# An antibody Fv against the PqqA binding protein

A tryptophan near the end of the target chain is the most distinctive residue of this site. It lies in a loop, beside helices that mix hydrophobic side chains with acidic ones. The target is the PqqA binding protein of Kluyvera intermedia, and the binder is an antibody Fv. All structures and effects on binding here are computed, not measured.

Target sequence: MKDNVIPAFRRGYRMQWEAAQDSHVVLYPEGMAKLNETAVAILELVDGKQDVAAIVATLDARFPDAGGVGDDVKEFLQSAIEQKWIQCREPE

Starting design: VH: QVQLVQSGAEVKKPGASVKVSCKAFGYTFTRYGIHWVRQAPGQGLEWVGWINMLLRITRYAQKFQGRVTMTRDTSISTAYMELSRLRSDDTAVYYCARIRAIFLRSADSWGQGTMVTVSS VL: DIQMTQSPSSVSASVGDRVTIACQASQYVGNFLNWYQQRPGKAPQLLIYAASKLQSGVPSRFSGSGSGTDFTLTINSLQPEDFATYYCQQTLASTVTFGGGTKLEIK

Binder residues are marked heavy or light and numbered sequentially along each chain, not by an antibody scheme. Each variant is made from the template, the best design so far, and compared with it.

## Heavy T30Q + heavy R100K + light F32H

With heavy T30Q + heavy R100K + light F32H, the modelled interaction gets weaker. In CDR-L1, light F32 rests against target F76, Q83 and W85, whereas the smaller, more polar histidine keeps only F76. Both heavy positions merely graze the target before and after. Lost aromatic packing is thus a plausible cause, although the salt bridge from heavy R59 to target E37 also disappears.

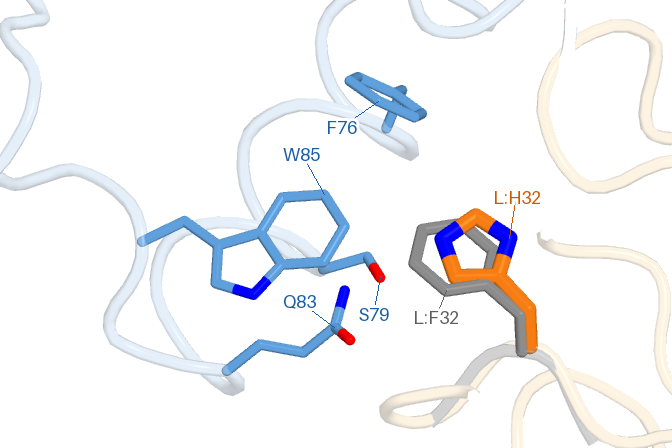
Light F32H is shown with the old side chain in gray, the new one in orange, and target F76, S79, Q83 and W85 in blue. Throughout, dashed lines are the polar contacts of just the one model drawn; the text goes by what most predictions agree on, which may be fewer bonds.

## Heavy T30N + heavy R31Y + light N31H

The variant heavy T30N + heavy R31Y + light N31H is expected to be a much weaker binder. In the template, heavy R31 of CDR-H1 hydrogen-bonds to the backbone of target A66 and G68, and light N31 to target S79, E82 and Q83. Rings may be unable to reproduce these bonds, but the variant cannot be placed reliably, so its contacts are unknown.

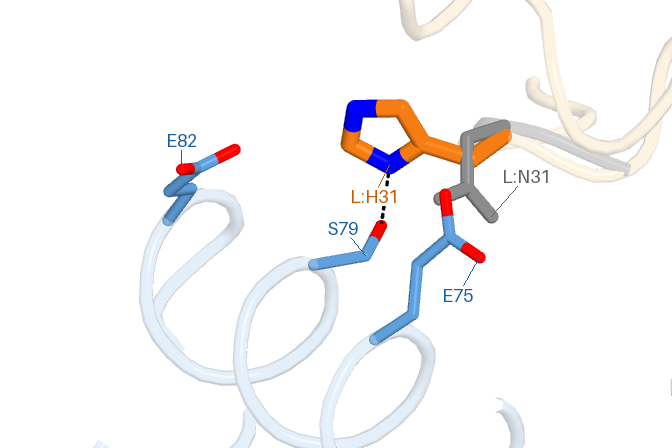
Light N31H appears near target E75, S79 and E82, with the old binder laid onto the new pose.

## Heavy A101Y + light L92E + light S94H

Combining heavy A101Y + light L92E + light S94H is predicted to weaken binding greatly. In the template's CDR-L3, light L92 lies against target W85 and hydrogen-bonds through its backbone to target N36, which light S94 also touches. The new pose is uncertain. Glutamate may suit the tryptophan's surface poorly, or the added rings may crowd the interface.

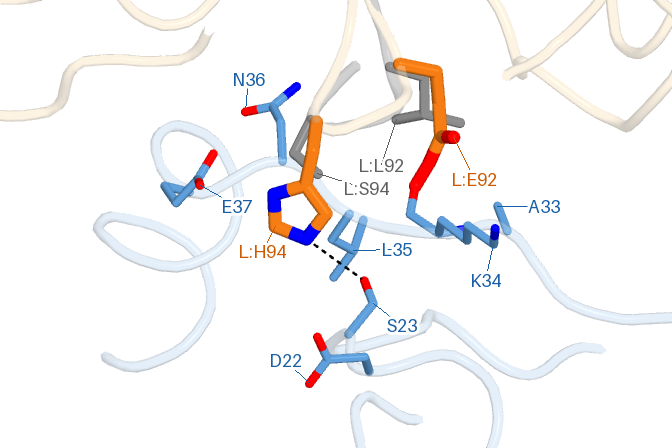
Light L92E and light S94H are drawn with target residues including K34, L35, N36 and E37.

## Heavy R105M

Heavy R105M is predicted to strengthen binding, and this variant becomes the template. Both side chains at this CDR-H3 position pack against target N36, suggesting that a neutral, flexible chain fills the space without the cost of partly burying a charge. Elsewhere, heavy R31 gains a salt bridge to target D72 and light Y28 a hydrogen bond to target W85, while light N31 loses its bond to target E82.

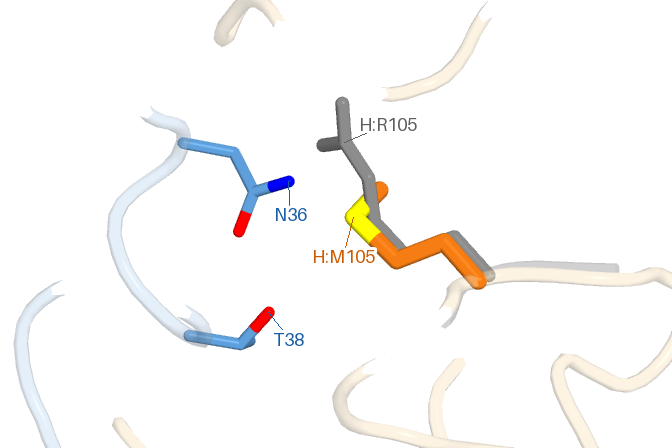
Heavy R105M is shown beside target N36 and T38.

## Heavy I57N + heavy A101H + light N31T

Heavy I57N + heavy A101H + light N31T makes the modelled interaction weaker. Heavy H101 adds hydrogen bonds to target D72 and E75, but heavy N57 gives up the isoleucine's packing against target E37. Light T31 keeps the backbone bond to target Q83 while losing the side-chain bonds to S79 and Q83. The losses apparently outweigh the gains.

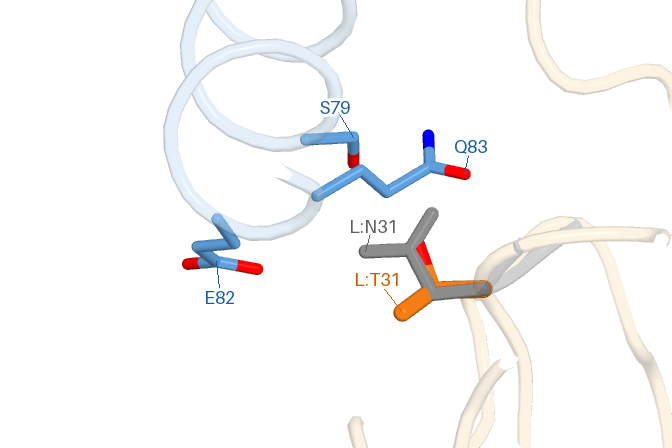
Light N31T is drawn with target S79, E82 and Q83.

## Heavy R31M + heavy F103R + light Y49R

With heavy R31M + heavy F103R + light Y49R, the Fv is expected to be a far weaker binder. No dependable pose emerges, so the explanation rests on the template. There, heavy F103 lies against target T38 and F76, a largely nonpolar setting that probably disfavors arginine. Methionine cannot keep heavy R31's salt bridge to target D72. Light Y49, in the framework, only brushes target E75.

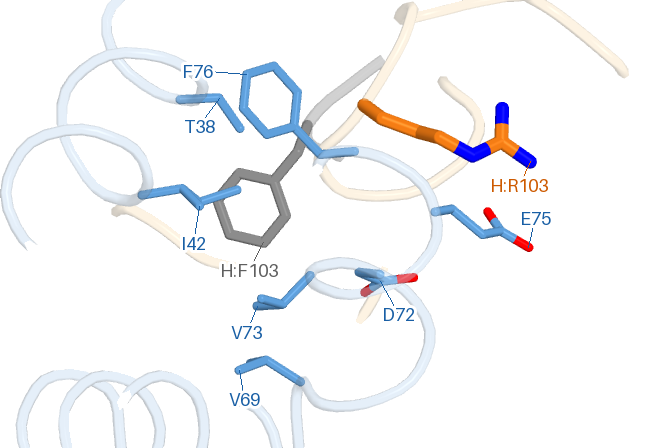
Heavy F103R appears among target residues including T38, I42, V69, V73 and F76.

## Heavy A101N + heavy F103Y + light N31Q

Together, heavy A101N + heavy F103Y + light N31Q are predicted to weaken binding. Heavy N101 gains a hydrogen bond to target E75, and heavy Y103 extends the ring's contacts to target I42, D72 and V73. However, heavy R100 loses its salt bridge to target E75, and light Q31 lacks the side-chain bonds to target S79 and Q83. Glutamine may hold its amide too far out.

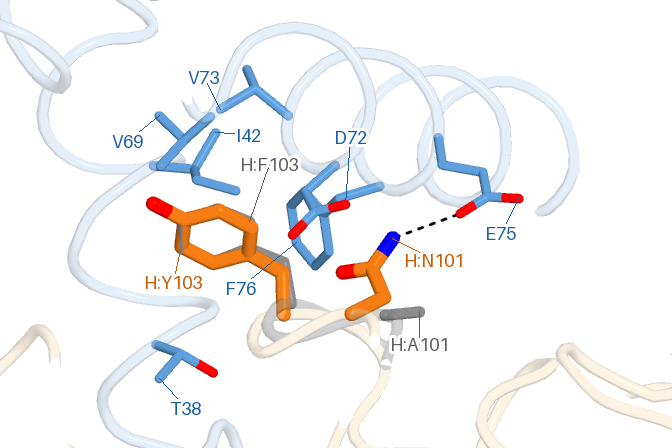
Heavy F103Y and heavy A101N are shown with target residues including T38, I42, D72, E75 and F76.

## Heavy R59K

Heavy R59K leaves the modelled interaction essentially unchanged, and the template keeps arginine. Lysine at this CDR-H2 position preserves the salt bridge with target E37 but not the packing against it. Either positive side chain seems adequate.

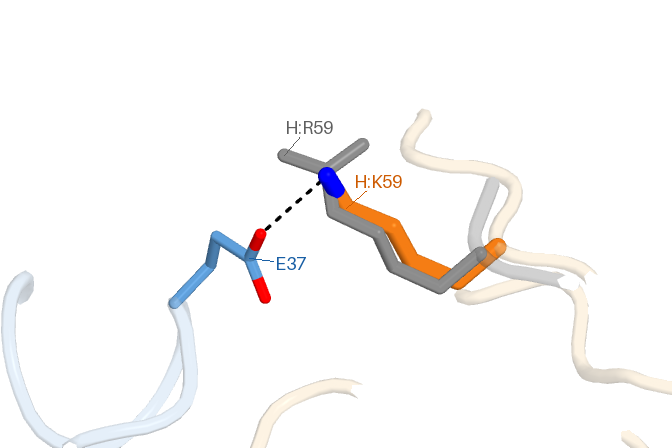
Heavy R59K is drawn beside target E37.

## Heavy Y32K

Heavy Y32K is expected to give a weaker binder. Neither side chain touches the target consistently, so direct contacts do not explain this. Its neighbor, heavy R31, loses its contacts with target A66, G68 and D72 and meets G67 instead. The tyrosine may help hold CDR-H1 in position.

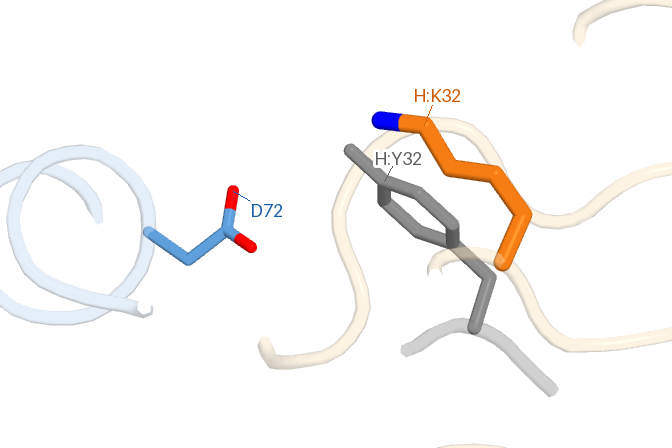
Heavy Y32K is shown with target D72.

## Heavy R100H + light N31Y + light S94N

After heavy R100H + light N31Y + light S94N, the modelled interaction gets weaker. Histidine, shorter and mostly neutral, loses heavy R100's salt bridge to target E75. Light Y31 leans on target E82 and Q83 but lacks asparagine's side-chain bonds to S79 and Q83. Either loss could matter, while light 94 makes only glancing contacts before and after.

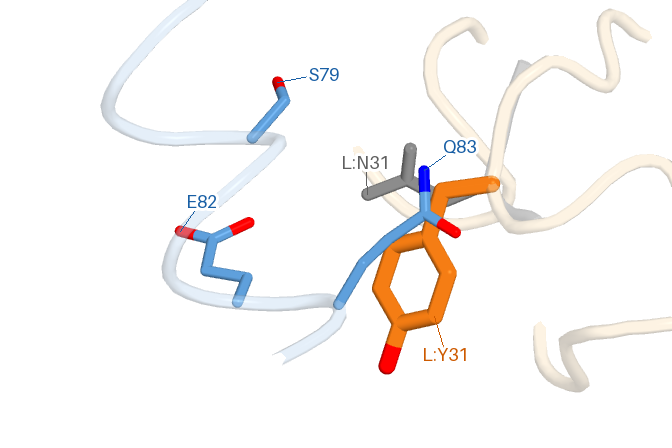
Light N31Y appears beside target S79, E82 and Q83.

## Heavy T30H + heavy L104K + light F32M

The combination heavy T30H + heavy L104K + light F32M is predicted to weaken binding. Heavy H30 adds packing against target D65. Heavy K104 forms a salt bridge to target E75, but heavy R100 loses its own. Light M32 gives up the phenylalanine's contacts with target F76, Q83 and W85, again suggesting that this patch prefers a nonpolar ring.

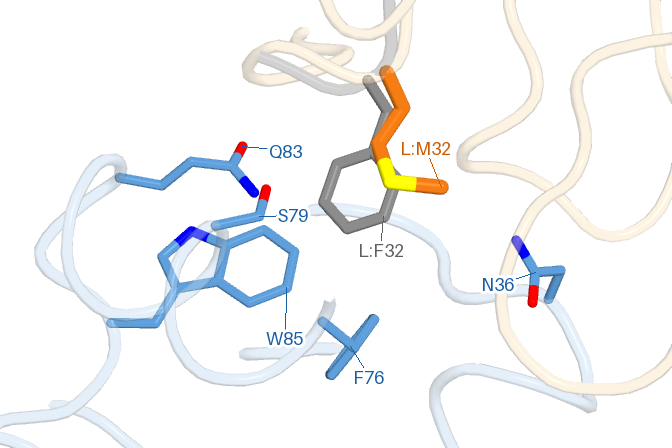
Light F32M is drawn with target N36, F76, S79, Q83 and W85.

## Heavy L54A + heavy I57T + heavy L104S

With heavy L54A + heavy I57T + heavy L104S, predicted binding stays about the same, and the template is retained. Heavy A54 keeps target A66 but loses F63, while heavy T57 and S104 only skim target E37 and E75, respectively. The larger side chains may be dispensable, or new contacts may compensate, including a salt bridge from heavy R56 to target D65.

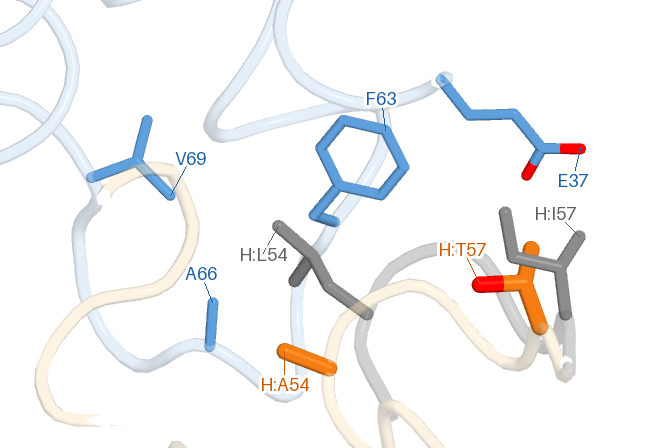
Heavy L54A and heavy I57T are shown with target E37, F63, A66 and V69.

## Heavy L54P + heavy I99G + heavy L104S

The variant heavy L54P + heavy I99G + heavy L104S is expected to be a stronger binder and becomes the template. Heavy P54 keeps target A66 and loses F63, and neither heavy G99 nor S104 makes lasting contact. Heavy F103, however, gains a backbone hydrogen bond to target T38 and packing against V69. Proline may stiffen CDR-H2, or smaller residues may let CDR-H3 settle differently, but no substitution can be credited alone.

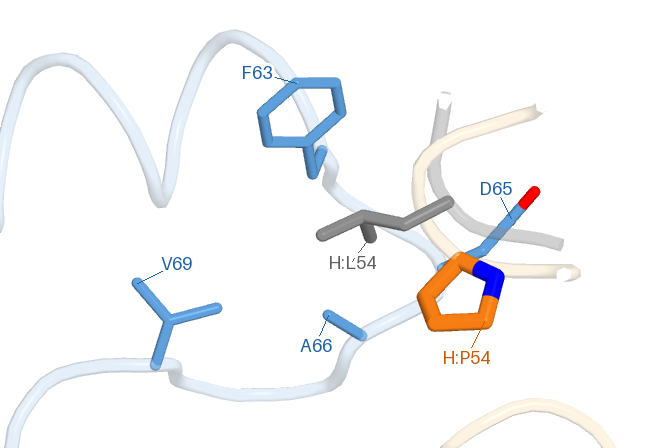
Heavy L54P appears near target F63, D65, A66 and V69.

## Heavy A101G + heavy S106A + heavy D108A

With heavy A101G + heavy S106A + heavy D108A, the modelled interaction gets stronger, and all three substitutions are carried forward. Contacts explain little: heavy 101 only grazes the target, and the other two positions make no stable contact before or after. Removing a negative charge may help against this acidic site, or the shape of CDR-H3 may change.

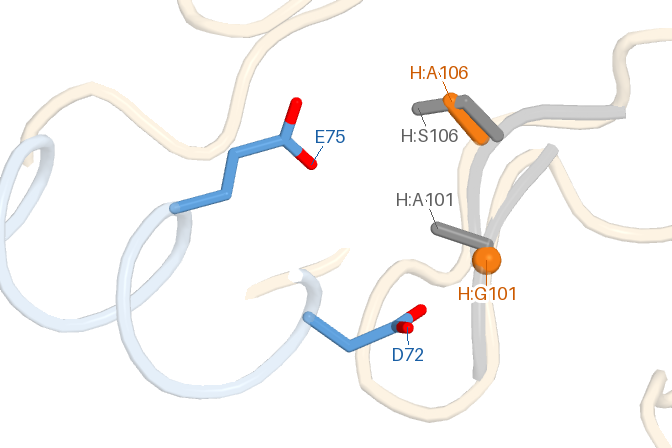
Heavy A101G and heavy S106A are drawn with target D72 and E75.

## Heavy R56G

Heavy R56G is predicted to weaken binding. The arginine forms a salt bridge with target D65, which glycine cannot replace. That loss is the simplest explanation, though glycine may also loosen CDR-H2.

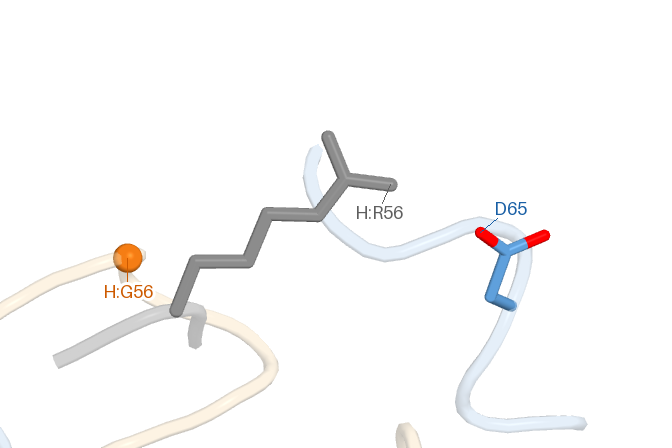
Heavy R56G is shown beside target D65.

## The final design

The best design carries heavy L54P + I99G + A101G + L104S + R105M + S106A + D108A, with the light chain unchanged. It is expected to be a much stronger binder than the starting design, and its interface is predicted with confidence.

Final sequence: VH: QVQLVQSGAEVKKPGASVKVSCKAFGYTFTRYGIHWVRQAPGQGLEWVGWINMPLRITRYAQKFQGRVTMTRDTSISTAYMELSRLRSDDTAVYYCARGRGIFSMAAASWGQGTMVTVSS VL: DIQMTQSPSSVSASVGDRVTIACQASQYVGNFLNWYQQRPGKAPQLLIYAASKLQSGVPSRFSGSGSGTDFTLTINSLQPEDFATYYCQQTLASTVTFGGGTKLEIK

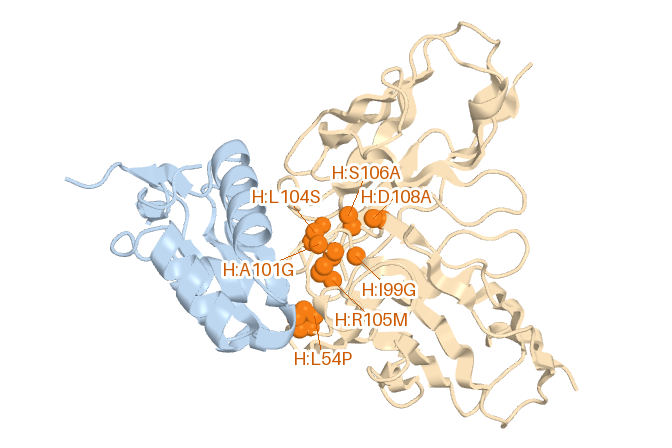
The final complex shows the target in pale blue and the binder in pale orange, with side chains that differ from the start as orange spheres.

## What this target wants from a binder

The predictions favor nonpolar rings at heavy 103, against target T38, I42, V69 and V73, and at light 32, against target F76 and W85. They favor asparagine at light 31, bonded to target S79 and Q83. Every variant that replaces one of these has weaker predicted binding, though always alongside other substitutions. Target N36 is held by the backbone of light T91 and L92, and beside it methionine is preferred to arginine at heavy 105.

Around this core, the models favor positive side chains: heavy R31, R56, R59 and R100 pair with target D72, D65, E37 and E75, respectively, and lysine also serves at heavy 59. Small residues at heavy 99, 101, 104, 106 and 108, with proline at heavy 54, are favored in the combinations tried.

The predictions argue against removing heavy R56 or putting lysine in place of heavy Y32. More tentatively, they discourage a charge at heavy 103 or light 92, and extra bulk at heavy 101 even when it adds contacts.